# Substitutions in a minibinder against UPF0342 protein GX348_00890

Target, UPF0342 protein GX348_00890: MNIYDKAHELAKALKSSDEYRSFLVAKQAIDNDEQAKKMVKDFILKQMEIEYEIMSGKPEDKAKSEQIQQMYDLIAYNAKARDFLQAHMRFQRIMADVYKIIGESVAEGLDLFAKE

Starting binder: SNLTDDELLFALTLAGNIVKEVIANGGPTRTYELKFALATMQQVAAEAKDKDIKRIAEMIVELTKKQLAQ

This is the structural model for those sequences.
């Protein structure tokens, strides 16, 4: 079995997937709309900020929660921003799942120091 | 290489999703995934021109390092 042949098969499957195709369509639609792109970028970064602050032990910040809801509401009214955010999230999930499958398959061999 | 801020945002989001899943569902066999995500986020932090992308990447780097140190 040639692992490079299988890697190319995986790349072809990703390229032809509904998730990747939808992401390309949404990206093409938003590429020349700087306002919509900024709306989506700001939302993604704020969402990550909030999630990782909570994961680091900080209490929920009600002002940030209200802010991200307002940002999401604006995105929902902008078809290009909404479609891009949805497609971006779906494609991100597929990519993360692929990395997880590969990583789990070889994790024991790559972890030279087992954890307790 | 000179990745655009859009490409760096995509990479940051992907690496961040990996870190989030490992923290939520972790186990000793997932250290490789955290190390991969850490390297990606350190590269994002180093290359990003957008200060918000850089700040978020640095924040996630610190959380990931703490997770790996356990």
């Amino acid at each position: 079995m040639n692992i490079y042949d299988k890697a190319h098969e995986l790349a072809k499957a990703l390229k032809s997937s509904d998730e990747y195709r939808s992401f390309l369509v949404a990206k093409q639609a938003i590429d020349n709309d700087e306002q919509a792109k900024k709306m989506v970028k700001d939302f993604i970064l704020k969402q990550m900020e909030i999630e990782y602050e909570i994961m680091s032990g900080k209490p929920e910040d009600k002002a940030k929660s209200e802010q991200i809801q307002q940002m999401y509401d604006l995105i929902a009214y902008n078809a290009k921003a909404r479609d891009f955010l949805q497609a971006h999230m779906r494609f991100q999930r597929i990519m993360a799942d692929v990395y997880k499958i590969i990583g789990e398959s070889v994790a024991e061999g790559l972890d030279l120091f087992a954890k307790e | 290489s000179n990745l655009t801020d859009d490409e760096l945002l995509f990479a940051l989001t992907l690496a961040g999703n990996i870190v989030k899943e490992v923290i939520a569902n972790g186990g000793p066999t997932r250290t490789y995934e955290l190390k991969f995500a850490l390297a990606t986020m350190q590269q994002v932090a180093a290359e990003a021109k957008d200060k918000d992308i850089k700040r978020i990447a640095e924040m996630i780097v610190e959380l990931t390092k703490k997770q790996l140190a356990q």

The site is largely helical. The binder's first and third helices meet target L45, M48, Y52 and M55. Its first also lies along target H88, Q92 and Y99, while its second reaches Y99 and L110.

All structures and effects here are computed predictions, unverified by measurement. Each variant is made from and compared with the reference, the best design so far.

## F10G

Binder F10, in helix 1, rests against target F91 and Q92, with a backbone hydrogen bond to Q92. Is glycine worth adopting?

Prediction: Not especially; modelled binding barely changes. G10 makes no lasting contact, suggesting that the ring is dispensable.

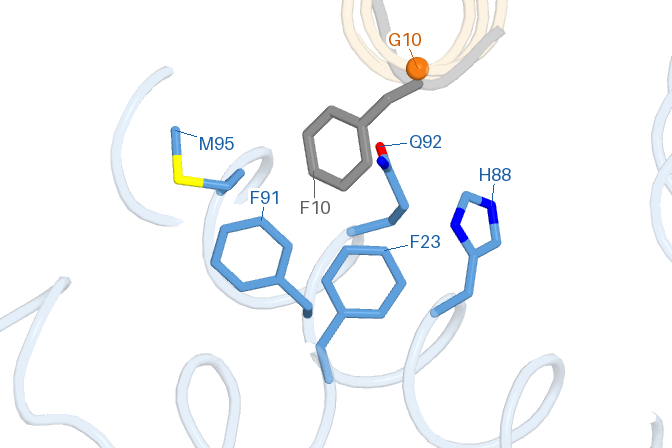
F10G beside target F91 and Q92, with the old side chain gray, the new orange and target residues blue. Each close-up shows one of several predicted models, with close polar atoms joined by dashes; some don't hold up in repeat predictions, and the text doesn't count them.

## T31H

Binder T31, in helix 2, grazes target D111. Does histidine hurt binding?

Prediction: No, it is expected to be neutral. H31 finds no stable partner, probably because it sits at the interface's edge.

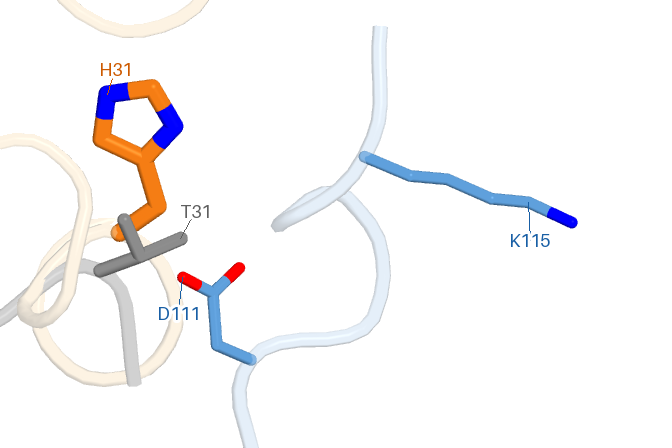
T31H with target D111 and K115.

## I56V

Binder I56, in helix 3, contacts target L45, M48 and E49. What happens to binding with valine?

Prediction: It stays roughly unchanged. The shorter V56 reaches only L45, so the other contacts appear to add little.

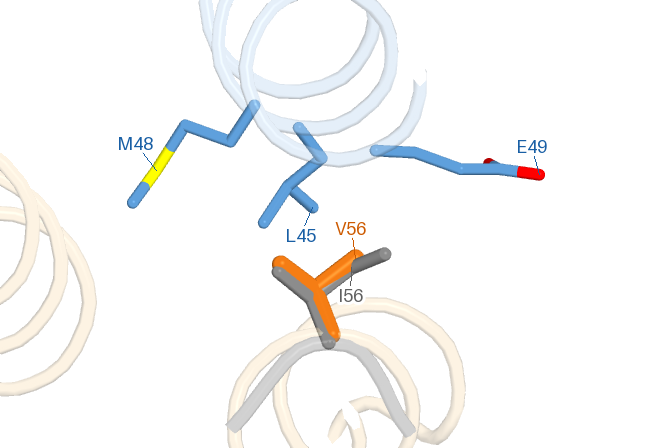
I56V with target L45, M48 and E49.

## T13H

Binder T13, in helix 1, touches target H88 and Q92. Does binding get worse or better with histidine?

Prediction: Better, most likely. H13 lies against target I44, M48, M89 and Q92 and hydrogen-bonds to H88. Its polar ring may fill this partly hydrophobic space better than threonine does. This variant becomes the reference.

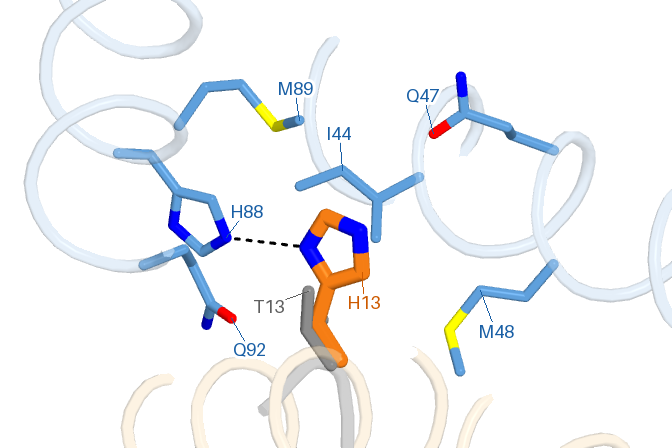
T13H with target I44, M48, H88, M89 and Q92.

## V19L+R55S

Binder V19, in helix 1, touches target Y52, while binder R55, in helix 3, forms a salt bridge with target E49. Are these substitutions worth keeping?

Prediction: Not especially; computed binding is similar. L19 still meets Y52, and S55 loses the bridge. A new one between binder R30 and target E104 may compensate.

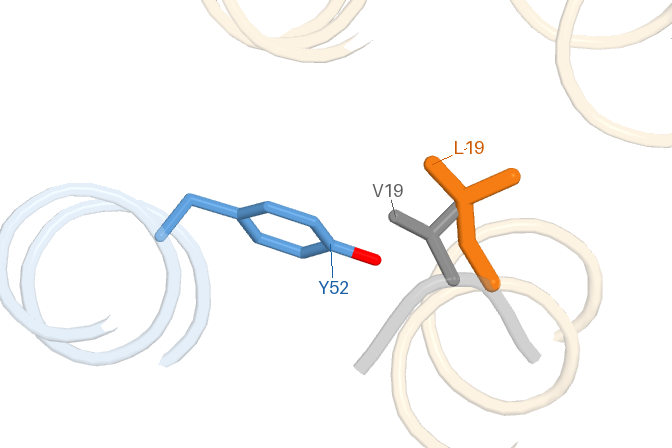
V19L with target Y52.

## H13V

Binder H13 hydrogen-bonds to target H88 amid I44, M48, M89 and Q92. Does valine harm binding?

Prediction: No, it is essentially neutral. V13 touches just H88 and Q92, as threonine did, so contacts alone do not explain histidine's advantage over threonine. The reference keeps H13.

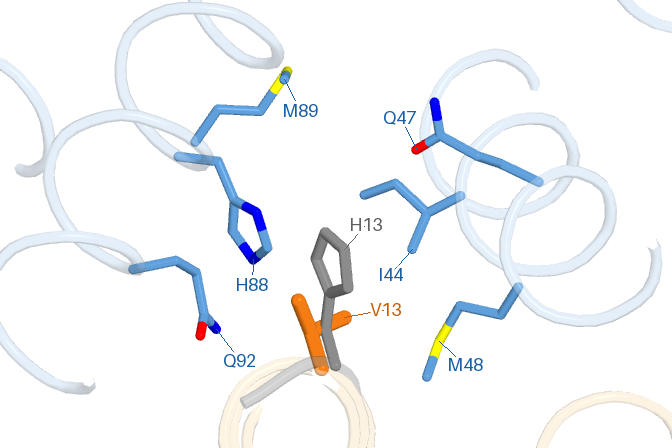
H13V with target I44, M48, H88, M89 and Q92.

## I60Y

Binder I60, in helix 3, sits against target M48 and Y52. What does tyrosine do to binding?

Prediction: It improves greatly. Y60 keeps both contacts, reaches target M55 and hydrogen-bonds to the backbone of M48. Binder E62 also gains a hydrogen bond to target Y52. The ring probably suits this methionine-lined surface, with its hydroxyl providing an anchor. This variant becomes the reference.

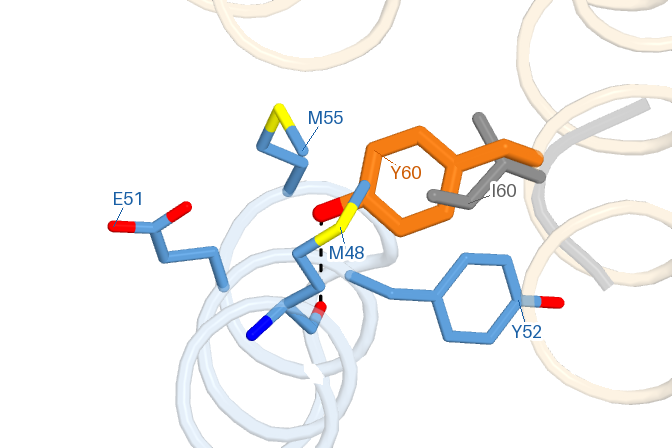
I60Y with target M48, E51, Y52 and M55.

## L14F+E33D

Binder L14, in helix 1, contacts target M95, A96 and Y99, with a backbone hydrogen bond to Q92. Binder E33, in helix 2, skims target Y99 and K100. Is binding worse or better with both substitutions?

Prediction: Most likely better. F14 keeps leucine's partners, while D33 settles against Y99 and hydrogen-bonds to it. The binder's P28 and T29 gain contacts with target A107 and L110, respectively. The broader ring, the shorter acid or both could be responsible. Both enter the reference.

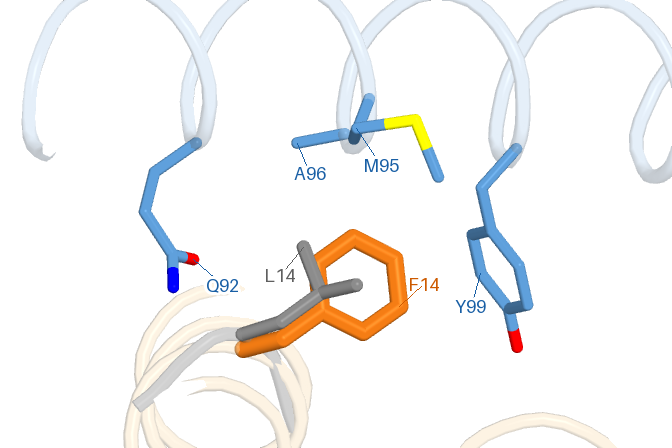
L14F with target Q92, M95, A96 and Y99.

## M59S

Binder M59, in helix 3, leans on target Y52. Would serine be worth keeping?

Prediction: Not particularly; expected binding hardly moves. S59 still touches Y52, so a long side chain seems unnecessary.

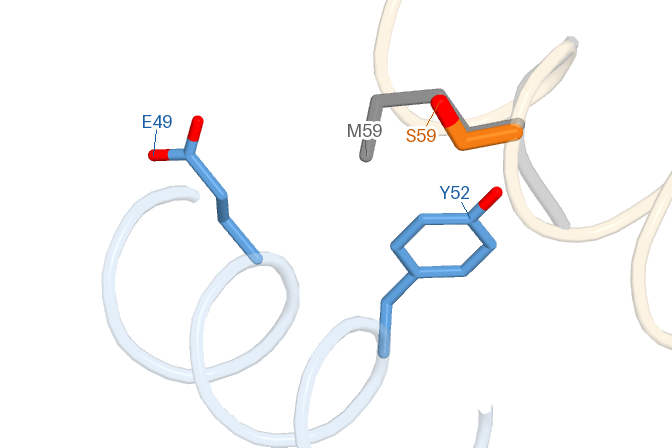
M59S with target E49 and Y52.

## H13V alongside F14, D33 and Y60

In the current reference, binder H13 still contacts target I44, M48, M89 and Q92 and hydrogen-bonds to H88. Does valine hurt in this setting?

Prediction: No, modelled binding is about the same. V13 again meets only H88 and Q92, suggesting that histidine's hydrogen bond is not essential. H13 stays.

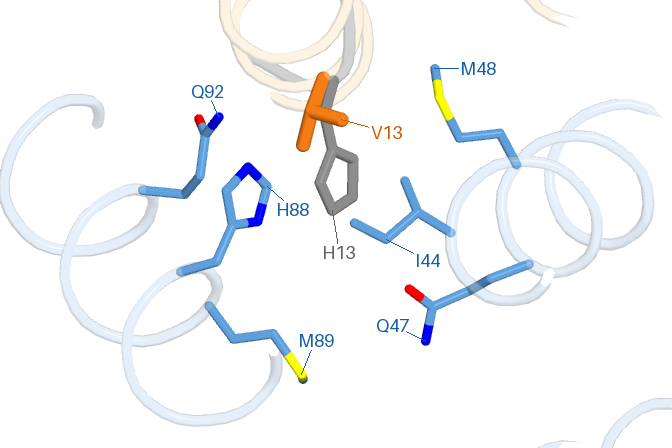
H13V among target I44, M48, H88, M89 and Q92.

## D52S

Binder D52, in helix 3, lies near target D42, another negative charge. What happens to binding with serine?

Prediction: Very little. S52 removes the like-charge pairing and brushes target L45. Any repulsion is probably weak, perhaps screened by water.

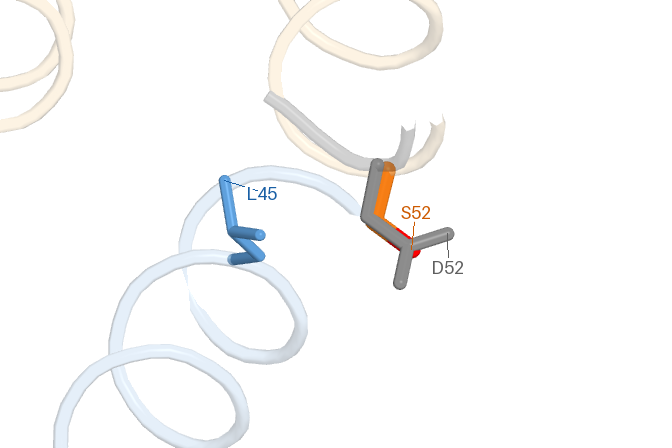
D52S with target L45.

## Y32A

Binder Y32, in helix 2, lies against target Y99 and L110. Does alanine weaken or strengthen binding?

Prediction: Most likely neither. A32 retains L110 and loses Y99, which other binder residues may already cover adequately.

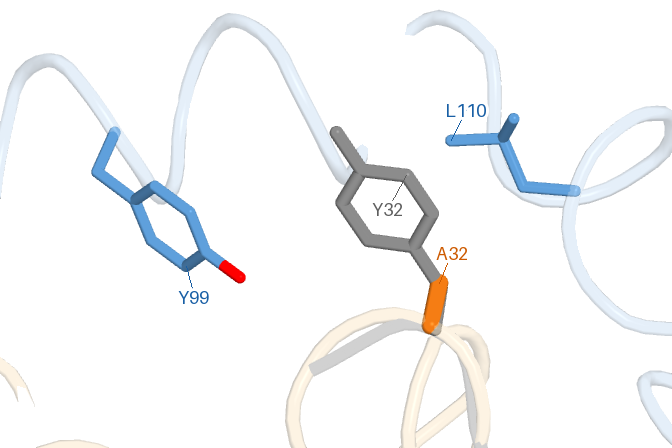
Y32A with target Y99 and L110.

## F10Y+I56H

Binder F10 now touches target F23, H88, F91 and Q92, and binder I56 touches target L45, M48 and E49. Is this more polar pair worth adopting?

Prediction: Not especially; computed binding barely shifts. Y10 meets target F23, F84 and H88 and keeps the backbone hydrogen bond to Q92. H56 contacts only L45, hydrogen-bonding to its backbone. Gains and losses may cancel.

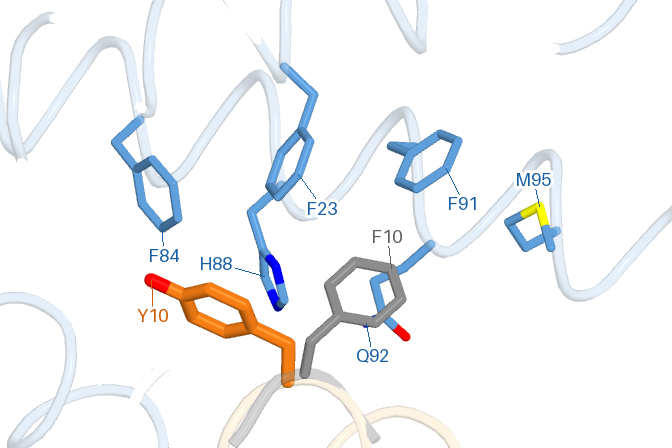
F10Y with target F23, F84, H88, F91 and Q92.

## F36E+M41F

In binder helix 2, F36 rests on target Y99, while binder M41 has no persistent target contact. Do these substitutions damage binding?

Prediction: No, together they are essentially neutral. E36 only grazes Y99, and F41 stays unengaged. The ring at position 36 appears expendable, although its loss is not tested alone.

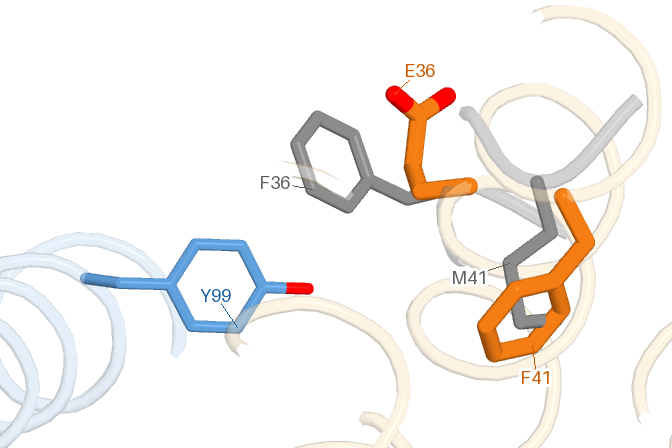
F36E+M41F with target Y99.

## D33N

Binder D33 touches and hydrogen-bonds to target Y99. How does binding respond to asparagine?

Prediction: It remains much the same. N33 preserves both interactions, suggesting that they do not need a negative charge.

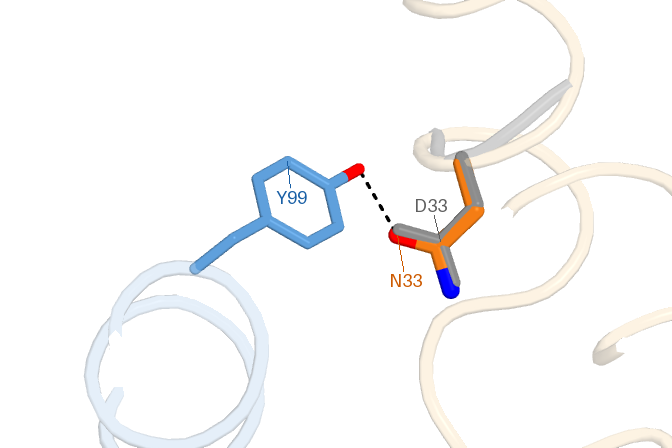
D33N with target Y99.

## H13T+Y60I

Binder H13 contacts target I44, M48, M89 and Q92, and binder Y60 contacts target M48, Y52 and M55. They hydrogen-bond to target H88 and the M48 backbone, respectively. Is binding worse or better with the starting residues at both positions?

Prediction: Worse, most likely. T13 touches only H88 and Q92, I60 touches only Y52, and both hydrogen bonds disappear. Earlier single substitutions suggest that losing Y60 matters more, but this pair cannot separate the effects. The reference stands.

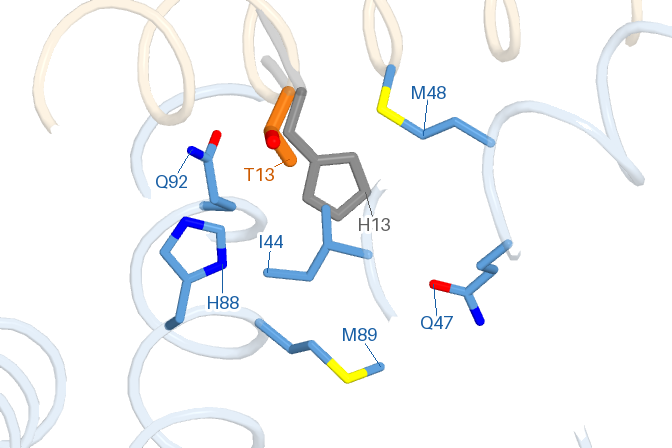
H13T with target I44, M48, H88, M89 and Q92.

## T13H+L14F+E33D+I60Y

The best design overall carries these substitutions and is predicted to bind far better than the start, with a confidently modelled interface.

Final binder: SNLTDDELLFALHFAGNIVKEVIANGGPTRTYDLKFALATMQQVAAEAKDKDIKRIAEMYVELTKKQLAQ

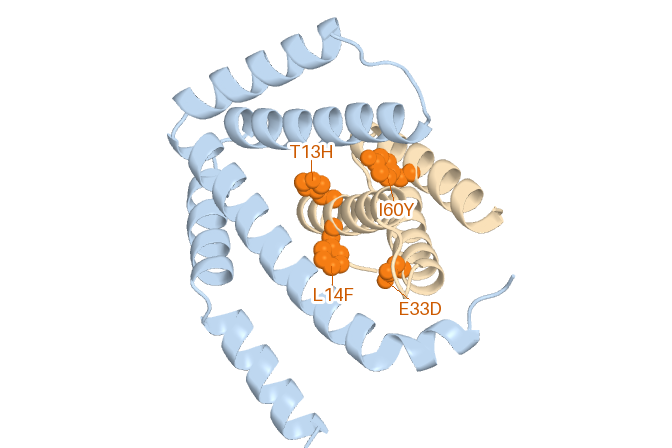
The final complex, with the target pale blue, the binder pale orange and the T13H+L14F+E33D+I60Y side chains as orange spheres.

## What this target wants from a binder

The predictions most strongly favor tyrosine at binder position 60, where it fits against target M48, Y52 and M55 and donates a hydrogen bond to the backbone. At binder position 13, facing target H88 and Q92, they favor histidine over threonine, though valine does about as well as histidine. Around target Y99, they favor binder F14 together with a short hydrogen-bonding residue at position 33, either aspartate or asparagine.

Binder positions 10, 31, 32, 52, 56 and 59 tolerate the substitutions tried, as do the pairs 19 with 55 and 36 with 41, though these neutral variants are not tested in combination. Neither enlarging the peripheral residue at 31 nor removing the charge at 52 improves predicted binding. The combination to avoid is threonine at 13 with isoleucine at 60, which leaves the surface around target M48 less well covered.